# Nanobody mutations against a lipocalin family protein

The target is a lipocalin family protein from a Phycisphaerales bacterium, possibly a single domain of it.

Target sequence: MSVRSRIQNRCSEFGALKKQIRMASRVSLVACIAAVSGCGAFYPPLSTVEKVDIDRYTGRWFEIARYPNSFETGCVGVTADYALRDDGRVSVTNTCVEGDLDGEVRTIEGVARVTDSATNAKLAVSFFFPFEGDYWILELGDDYEYAVVGEPSRTFLWILSRESTLDESILEGIKSRLPDLQYDPERLEMVPQNTDQ

Starting nanobody, numbered sequentially along the chain: QVQLVESGGGLVRPGGSLRLSCAASGSNFRRYLFGWYRQAPGKQRELVARIIDDGFIYYADSVKGRFTISRDNAKNAVYLQMNSLKPEDTAVYYCNAEDFWRGDEDYWGQGTQVTVSS

Backbone model:
């Protein structure tokens, strides 16, 4: 019996795996960690970019597209603002405009920490004690002009841009590569943005 | 805006069980994080359990293994199943909701009394 076969049998037989899968499938950005790390053999490994300069990654990102999730229902004009802290963690401010681009502005603040210092491409983000969510940088433009962010359970996905728009050829390229990461590009929904930003 | 109404409190002997319910009225139930807090006479309110969507759950050490929080998004309800109750669990229990996108806006129920006594 191969090592893979033994791992698969153990994961399919234990109630803890069922809890972890159910948790990951129902939870926001914050909650994806537990279900996937414990059962890597159940999902193929998710590759990230090889190296990220965290200082260069900071600043504002516009959310161009996302997998639908319950926390962003009705959100448009979504941005994320990252800043490097003196303690080496990253402050996170996510902004949502409710309903339409003239709607009420809402924000949530959190903190991220790098969990893989060899790449800096894996972070854990916390908004509410004691919960953390995986933030894995799957693609990053050579000039840091766009990023594709996901997590091991493939429950969450974001396409981020430094500008409020993203070149259509870049977006189509991203979508064409998503199936190789076991993401379904047909699930993506586009996020309206104010183009004068 | 959300309104919260707790129910299911009462008097129970040590080792007994109670199930608290929190009915939430209003829109956007899925957007809220829910928690159960308790306050014993003369003490500060303390966090008992917290849930973000039905996958991620926290328990205070004093109740871990005995209490179970759950939410039912279809019924707009949050529950606290309390087993193996001890006299130290005697308190008013409050349901709390926090808006995910507003860091300091939260809502509280009126509370329900739980008394564990011989």

Every statement about binding here comes from assessing predicted structures, so both contacts and outcomes were computed, not measured.

## R50F + D53Q

R50F + D53Q was predicted to weaken binding severely. In the nanobody's CDR2, Arg50 had hydrogen-bonded to the backbone of target Phe129 and rested against target Phe131, while Asp53 only grazed target Ser70. The candidate could not be docked reliably. Phenylalanine cannot donate that hydrogen bond, a plausible cause, although Gln53 may have contributed.

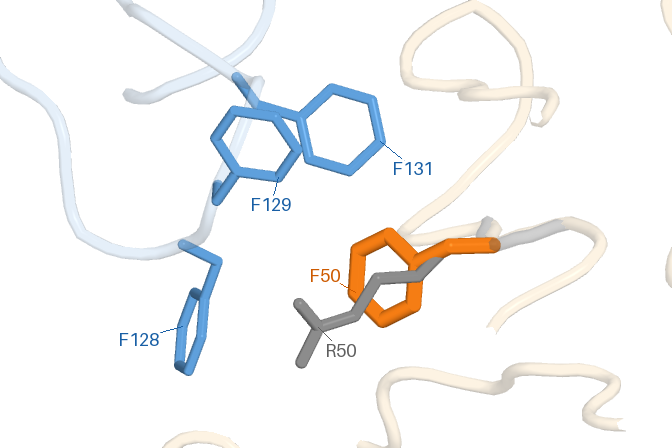
R50F laid onto the earlier pose near target Phe128, Phe129 and Phe131, with the old side chain gray, the new one orange and target residues blue. Each close-up shows one of several predicted models, with close polar atoms joined by dashes; the text counts only contacts that most of the models share.

## I52V + W101L

With I52V + W101L, the modelled interaction got weaker. Ile52 in CDR2 had touched target Phe71 and Phe131. Trp101 in CDR3 had hydrogen-bonded to the target's Phe71 backbone and lain against its Cys75, Asn94 to Cys96 and Arg106 to Ile108. No dependable pose emerged. Both replacements are smaller and leucine lacks the indole NH, so either site may have lost its fit.

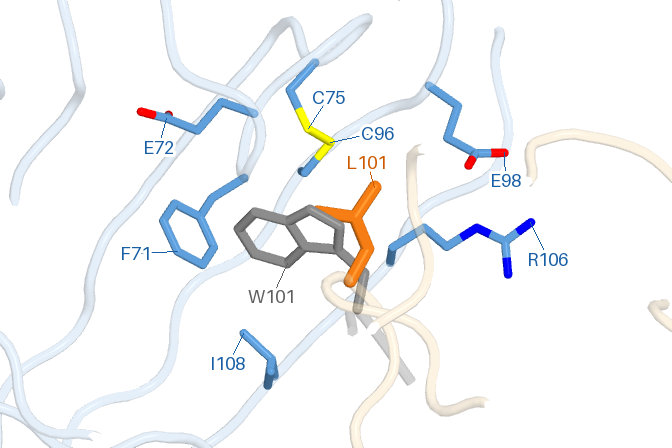
W101L near target Phe71, Cys75, Cys96, Arg106 and Ile108.

## L33I + Y58K

L33I + Y58K was predicted to be harmless but no improvement, and was not kept. In CDR1, Ile33 met target Phe128 as leucine had. In CDR2, Lys58 preserved tyrosine's contacts with target Pro130 and Phe131, presumably through its hydrocarbon stem. The pose shifted, bringing nanobody Glu98 against target Phe128 and nanobody Arg102 into a salt bridge with target Glu104.

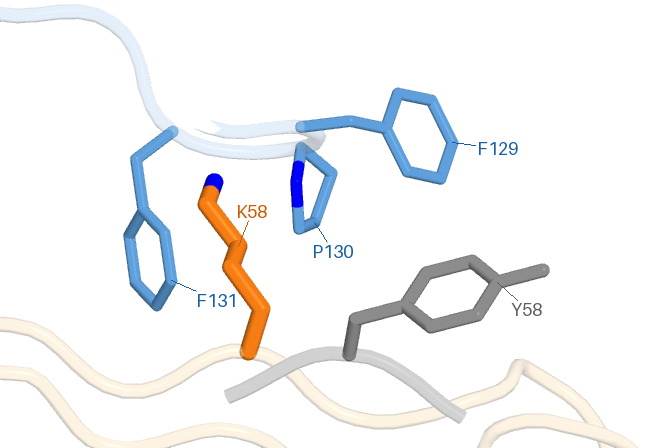
Y58K beside target Phe129, Pro130 and Phe131.

## D53Q + W101S

The calculation strongly disfavored D53Q + W101S and gave no trustworthy placement. Serine could hardly cover the target surface that Trp101 had filled, which suggested a larger loss than Asp53's marginal contact with target Ser70. Still, Gln53 had now appeared in two unfavorable pairs and could not be cleared.

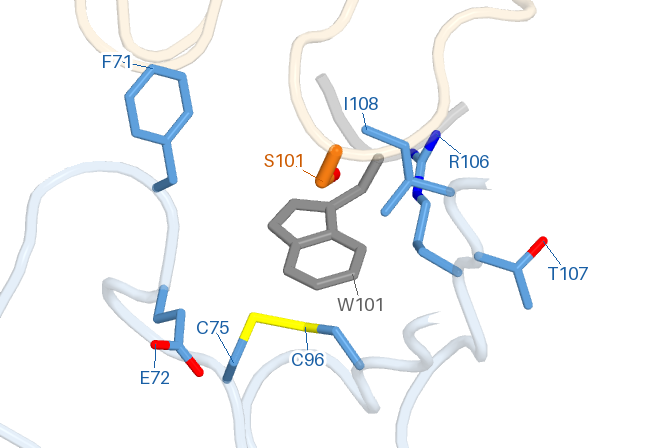
W101S laid onto the earlier pose near target Phe71, Cys75, Cys96 and Arg106 to Ile108.

## I57S + R102N

I57S + R102N left predicted binding about where it was. Position 57 in CDR2 only brushed target Phe131 with either side chain. In CDR3, Arg102 had sat near the like-charged target Arg106, whereas neutral Asn102 lightly touched target Arg106 and Thr107. Removing the apparent repulsion brought no net benefit in this pair, and the starting sequence remained the working design.

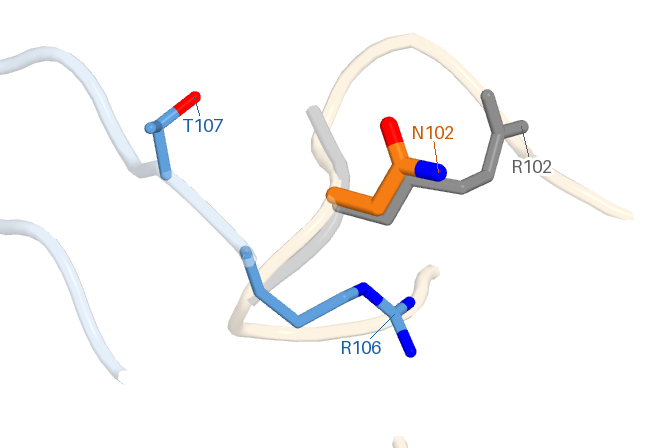
R102N beside target Arg106 and Thr107.

## I57T + G103V

In silico, I57T + G103V performed on a par with the working design and was set aside. Thr57 stayed at the fringe of target Phe131. Gly103 in CDR3 had lacked a steady partner, and valine now reached target Ile108. The pose moved and nanobody Arg102 paired with target Glu104, yet the added contacts yielded no predicted gain.

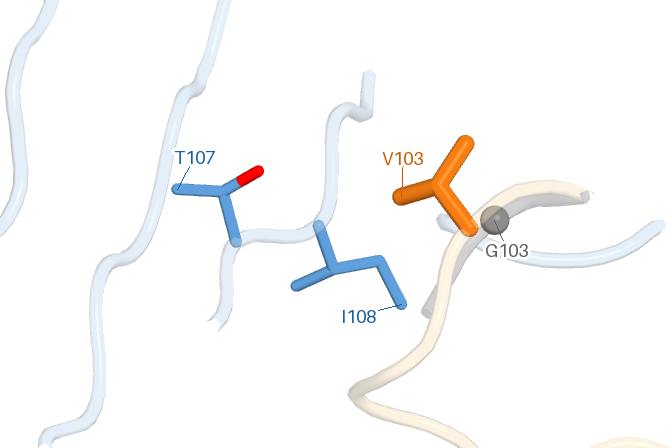
G103V beside target Thr107 and Ile108.

## R31L + I52P

R31L + I52P was predicted to be very harmful, and the complex was too uncertain to read contacts from. Arg31 in CDR1 had formed a salt bridge with target Glu98, despite lying near target Arg106. Leucine cannot make that pairing. Proline at 52 may have distorted CDR2 or fitted poorly against target Phe71 and Phe131.

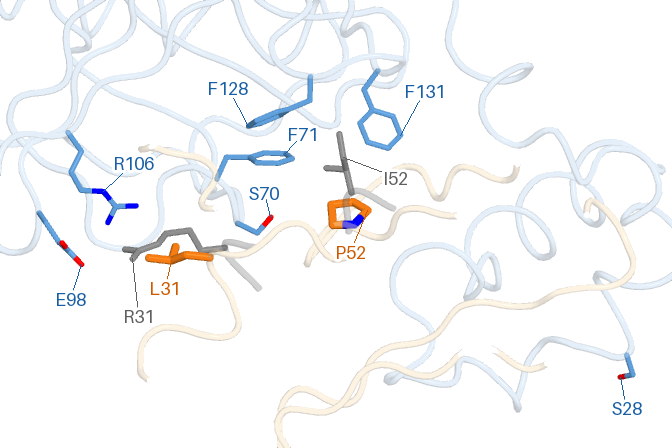
R31L + I52P near target Phe71, Glu98, Arg106 and Phe131.

## R31H + I52T

R31H + I52T also underperformed badly in silico, without a reliable docking position. Mostly neutral histidine is an unlikely salt-bridge partner for target Glu98, and threonine is smaller and more polar than the isoleucine that had met the target's phenylalanines. Because the same two positions changed together again, their effects remained entangled.

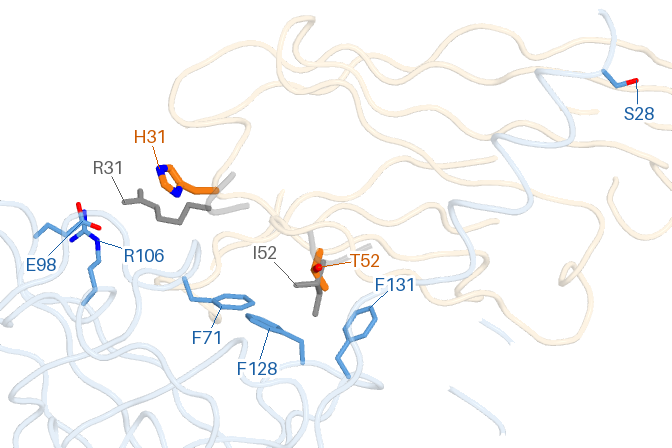
R31H + I52T near target Phe71, Glu98, Arg106 and Phe131.

## I52F + F56Y

The modelled interaction became far weaker with I52F + F56Y, and no convincing complex formed. Phe56 in CDR2 had touched target Val30, Cys32 and Phe131, and tyrosine added a hydroxyl in these nonpolar surroundings. Phenylalanine at 52 added bulk. With smaller and larger replacements both appearing in disfavored pairs, position 52 seemed to need isoleucine's particular shape.

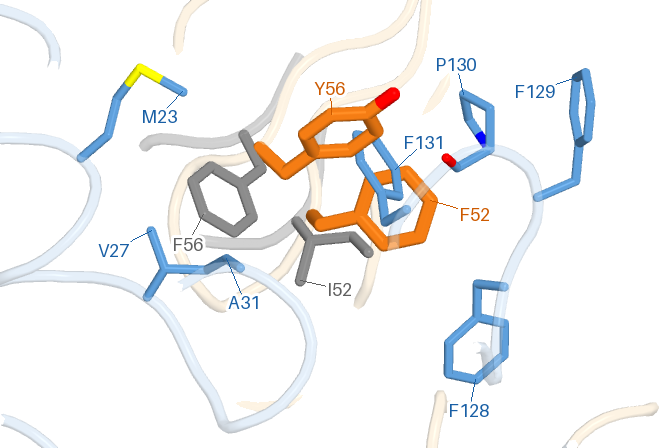
I52F + F56Y laid onto the earlier pose near target Val27, Ala31, Phe128 and Phe131.

## F100W + W101F

F100W + W101F was heavily disfavored by the calculation, which could not settle on a placement. Phe100 in CDR3 had contacted target Phe71, Ile108 and Phe128, where tryptophan might be too large. Phe101 kept an aromatic ring but no donor for the target's Phe71 backbone. Like leucine and serine, it lacked both the indole's breadth and its NH.

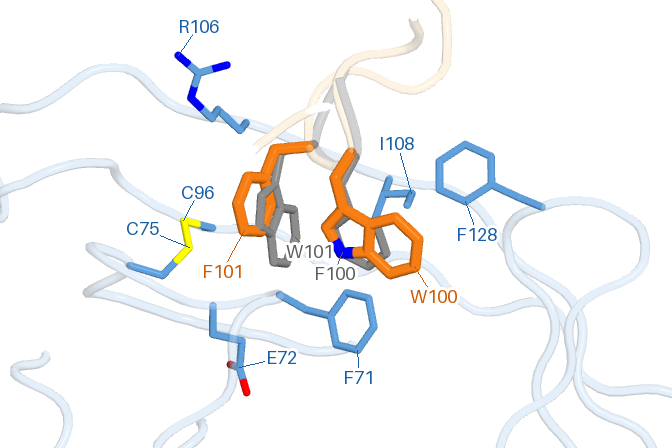
F100W + W101F near target Phe71, Cys75, Arg106, Ile108 and Phe128.

## D53E + D54L

Predicted binding was essentially unchanged by D53E + D54L, so neither mutation was retained. The longer Glu53 turned a glancing contact with target Ser70 into close contact and a hydrogen bond. Its CDR2 neighbor at 54 had no steady partner before or after. In the shifted pose, nanobody Arg31 moved away from target Arg106 and nanobody Arg102 bridged to target Glu104, apparently without net advantage.

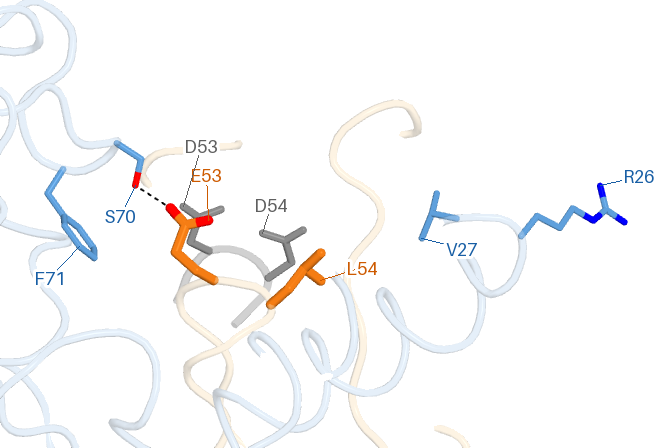
D53E + D54L near target Arg26, Val27, Ser70 and Phe71.

## G55P + F56H

G55P + F56H came out neutral in the calculation and was dropped. Neither glycine nor proline at CDR2 position 55 engaged the target steadily. As the pose changed, His56 gave up phenylalanine's contacts with target Val30 and Cys32 and merely skimmed target Phe131. Those contacts therefore looked dispensable here, which cast more suspicion on position 52 in I52F + F56Y.

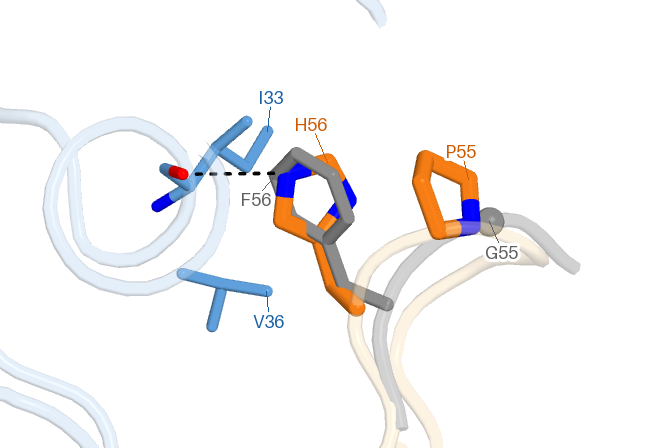
G55P + F56H near target Ile33 and Val36, with the old binder laid onto the new pose.

## R31Y + G103Y

R31Y + G103Y neither helped nor harmed predicted binding, and the working design stayed the same. Tyr31 lost the salt bridge to target Glu98 and just reached target Thr73. Tyr103 skirted target Thr107 to Glu109, and nanobody Arg102 found target Glu104 in an altered pose. The Arg31 salt bridge thus seemed replaceable, pointing toward position 52 in the earlier pairs.

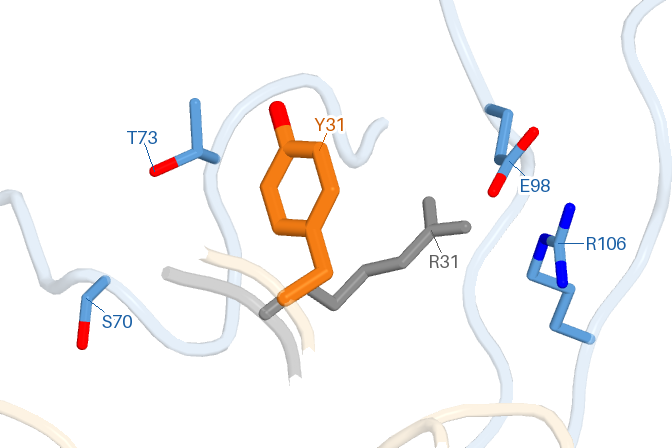
R31Y near target Ser70, Thr73, Glu98 and Arg106.

## R30N + F100L

R30N + F100L was predicted to strengthen binding and became the working design. In CDR1, Arg30 had grazed target Ser70, while Asn30 had no steady contact. Leu100 kept target Phe71 and Phe128 but released Ile108, and the pose shifted. A smaller hydrophobic side chain may have let CDR3 seat better, consistent with the poor result for the pair containing Trp100. Neither mutation was tested alone, however.

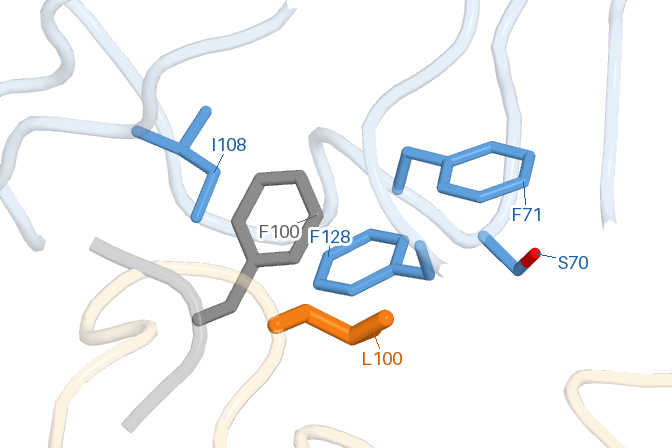
F100L near target Ser70, Phe71, Ile108 and Phe128.

## E98Y + G103S

Against the new working design, E98Y + G103S was predicted to weaken binding sharply. Nanobody position 98, in CDR3, touched target Phe128 both before and after, while Ser103 lost glycine's faint contact with target Ile108. Nanobody Arg50 gained target Phe128 and Leu100 gained target Ile108, but Phe56 lost a contact it had acquired with target Phe156. These changes did not clearly explain so large a decline. Since larger residues at 103 had been tolerated earlier, crowding by Tyr98 was one possibility.

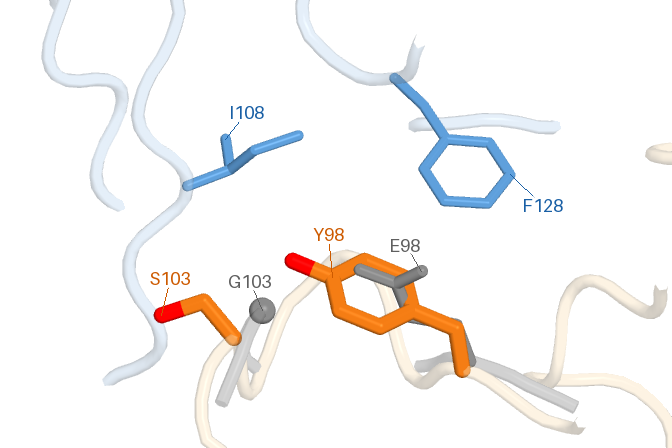
E98Y + G103S beside target Ile108 and Phe128.

## G55N + E98Q

G55N + E98Q outperformed the working design in silico, and both mutations were carried forward. Asn55 made light contact with target Thr155, where glycine had no steady partner. Nanobody Gln98 lay against target Phe128 just as glutamate had. Removing a charge beside a nonpolar ring without adding tyrosine's bulk may have helped, though Asn55 could equally have contributed.

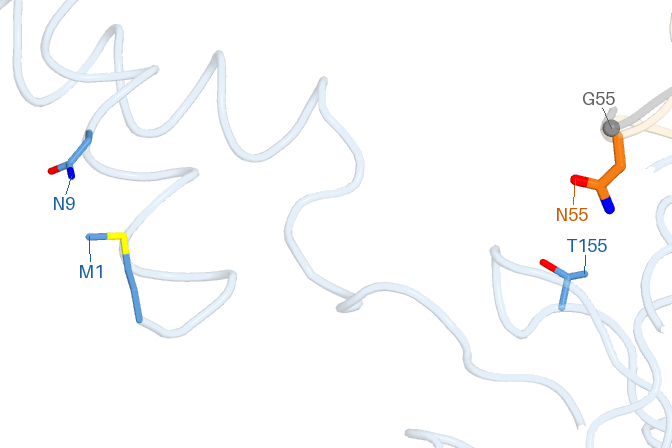
G55N near target Met1, Asn9 and Thr155.

## I57V + Y58R

For I57V + Y58R, the modelled interaction got much weaker, and the pair was discarded. Val57 remained peripheral to target Phe131, and Arg58 kept tyrosine's contacts with target Pro130 and Phe131. Framework Leu47 gained target Pro130, but nanobody Trp101 lost a backbone-to-backbone hydrogen bond that the working design made with target Thr107. That distant loss suggested a disturbed fit. Positive charge alone was an unconvincing explanation, as Lys58 had been tolerated in the starting background.

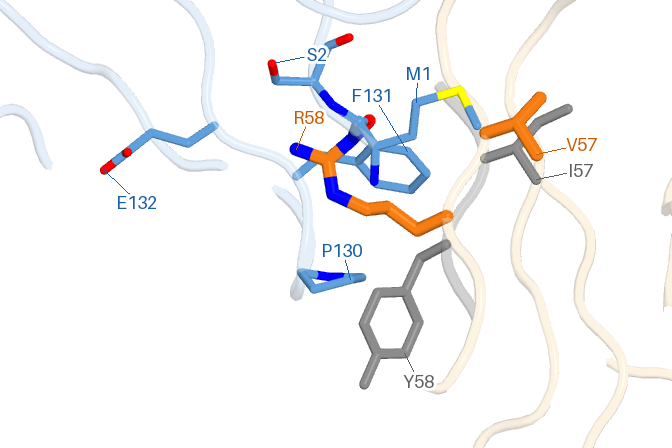
I57V + Y58R near target Pro130, Phe131 and Glu132.

## D53E + N55K

D53E + N55K fell far below the working design in the calculation. Asp53 by then both hydrogen-bonded to target Ser70 and sat snugly against it, and Glu53 kept only the hydrogen bond. Lys55 lost the light contact with target Thr155, and nanobody Phe56 separated from target Phe156. CDR2 may have loosened. Glu53 had been tolerated before, so either Lys55 or the changed background could have been responsible.

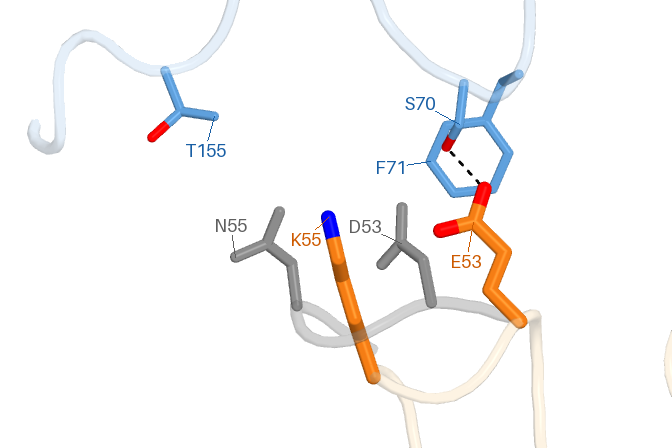
D53E + N55K near target Ser70, Phe71 and Thr155.

## The final design

The best design carried R30N + G55N + E98Q + F100L. Its predicted binding was far stronger than that of the starting nanobody, with moderate confidence in the modelled interface.

Final sequence: QVQLVESGGGLVRPGGSLRLSCAASGSNFNRYLFGWYRQAPGKQRELVARIIDDNFIYYADSVKGRFTISRDNAKNAVYLQMNSLKPEDTAVYYCNAQDLWRGDEDYWGQGTQVTVSS

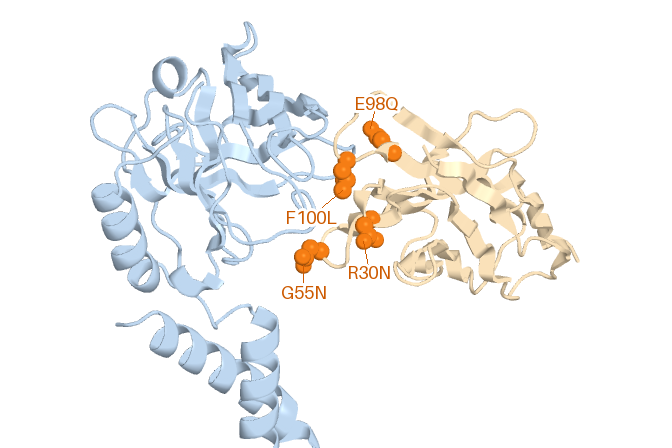
The whole final complex, with the target pale blue, the nanobody pale orange and side chains that differ from the start as orange spheres.

## What the predictions favor

The predictions favored covering the target's aromatic loop residues with well-fitted, largely nonpolar side chains. Nanobody Ile52 and Phe56 met target Phe71 and Phe131, with Phe56 also reaching Phe156. Nanobody Leu33, Gln98 and Leu100 gathered around target Phe128, and Leu100 also touched Phe71. Nanobody Leu47 lay against target Phe129, and Tyr58 against target Pro130 and Phe131.

The strongest apparent needs were isoleucine at 52 and tryptophan at 101, whose replacements were always disfavored, though always in pairs. Trp101 spanned the target's strands while hydrogen-bonding to the backbones of Phe71 and Thr107. Nanobody Arg50 and Asp53 supplied further hydrogen bonds, to the target's Phe129 backbone and Ser70. The favored pairs placed a compact hydrophobic residue at 100, a neutral amide at 98 and asparagines at 30 and 55.

Beyond preserving Arg50, Ile52 and Trp101, the calculations argued for avoiding Gln53, Lys55, Arg58, Tyr98 and Trp100, each seen only in disfavored pairs. Nanobody positions 31, 54, 57, 102 and 103 accepted some substitutions in the starting background, but added contacts at these margins brought no predicted gain.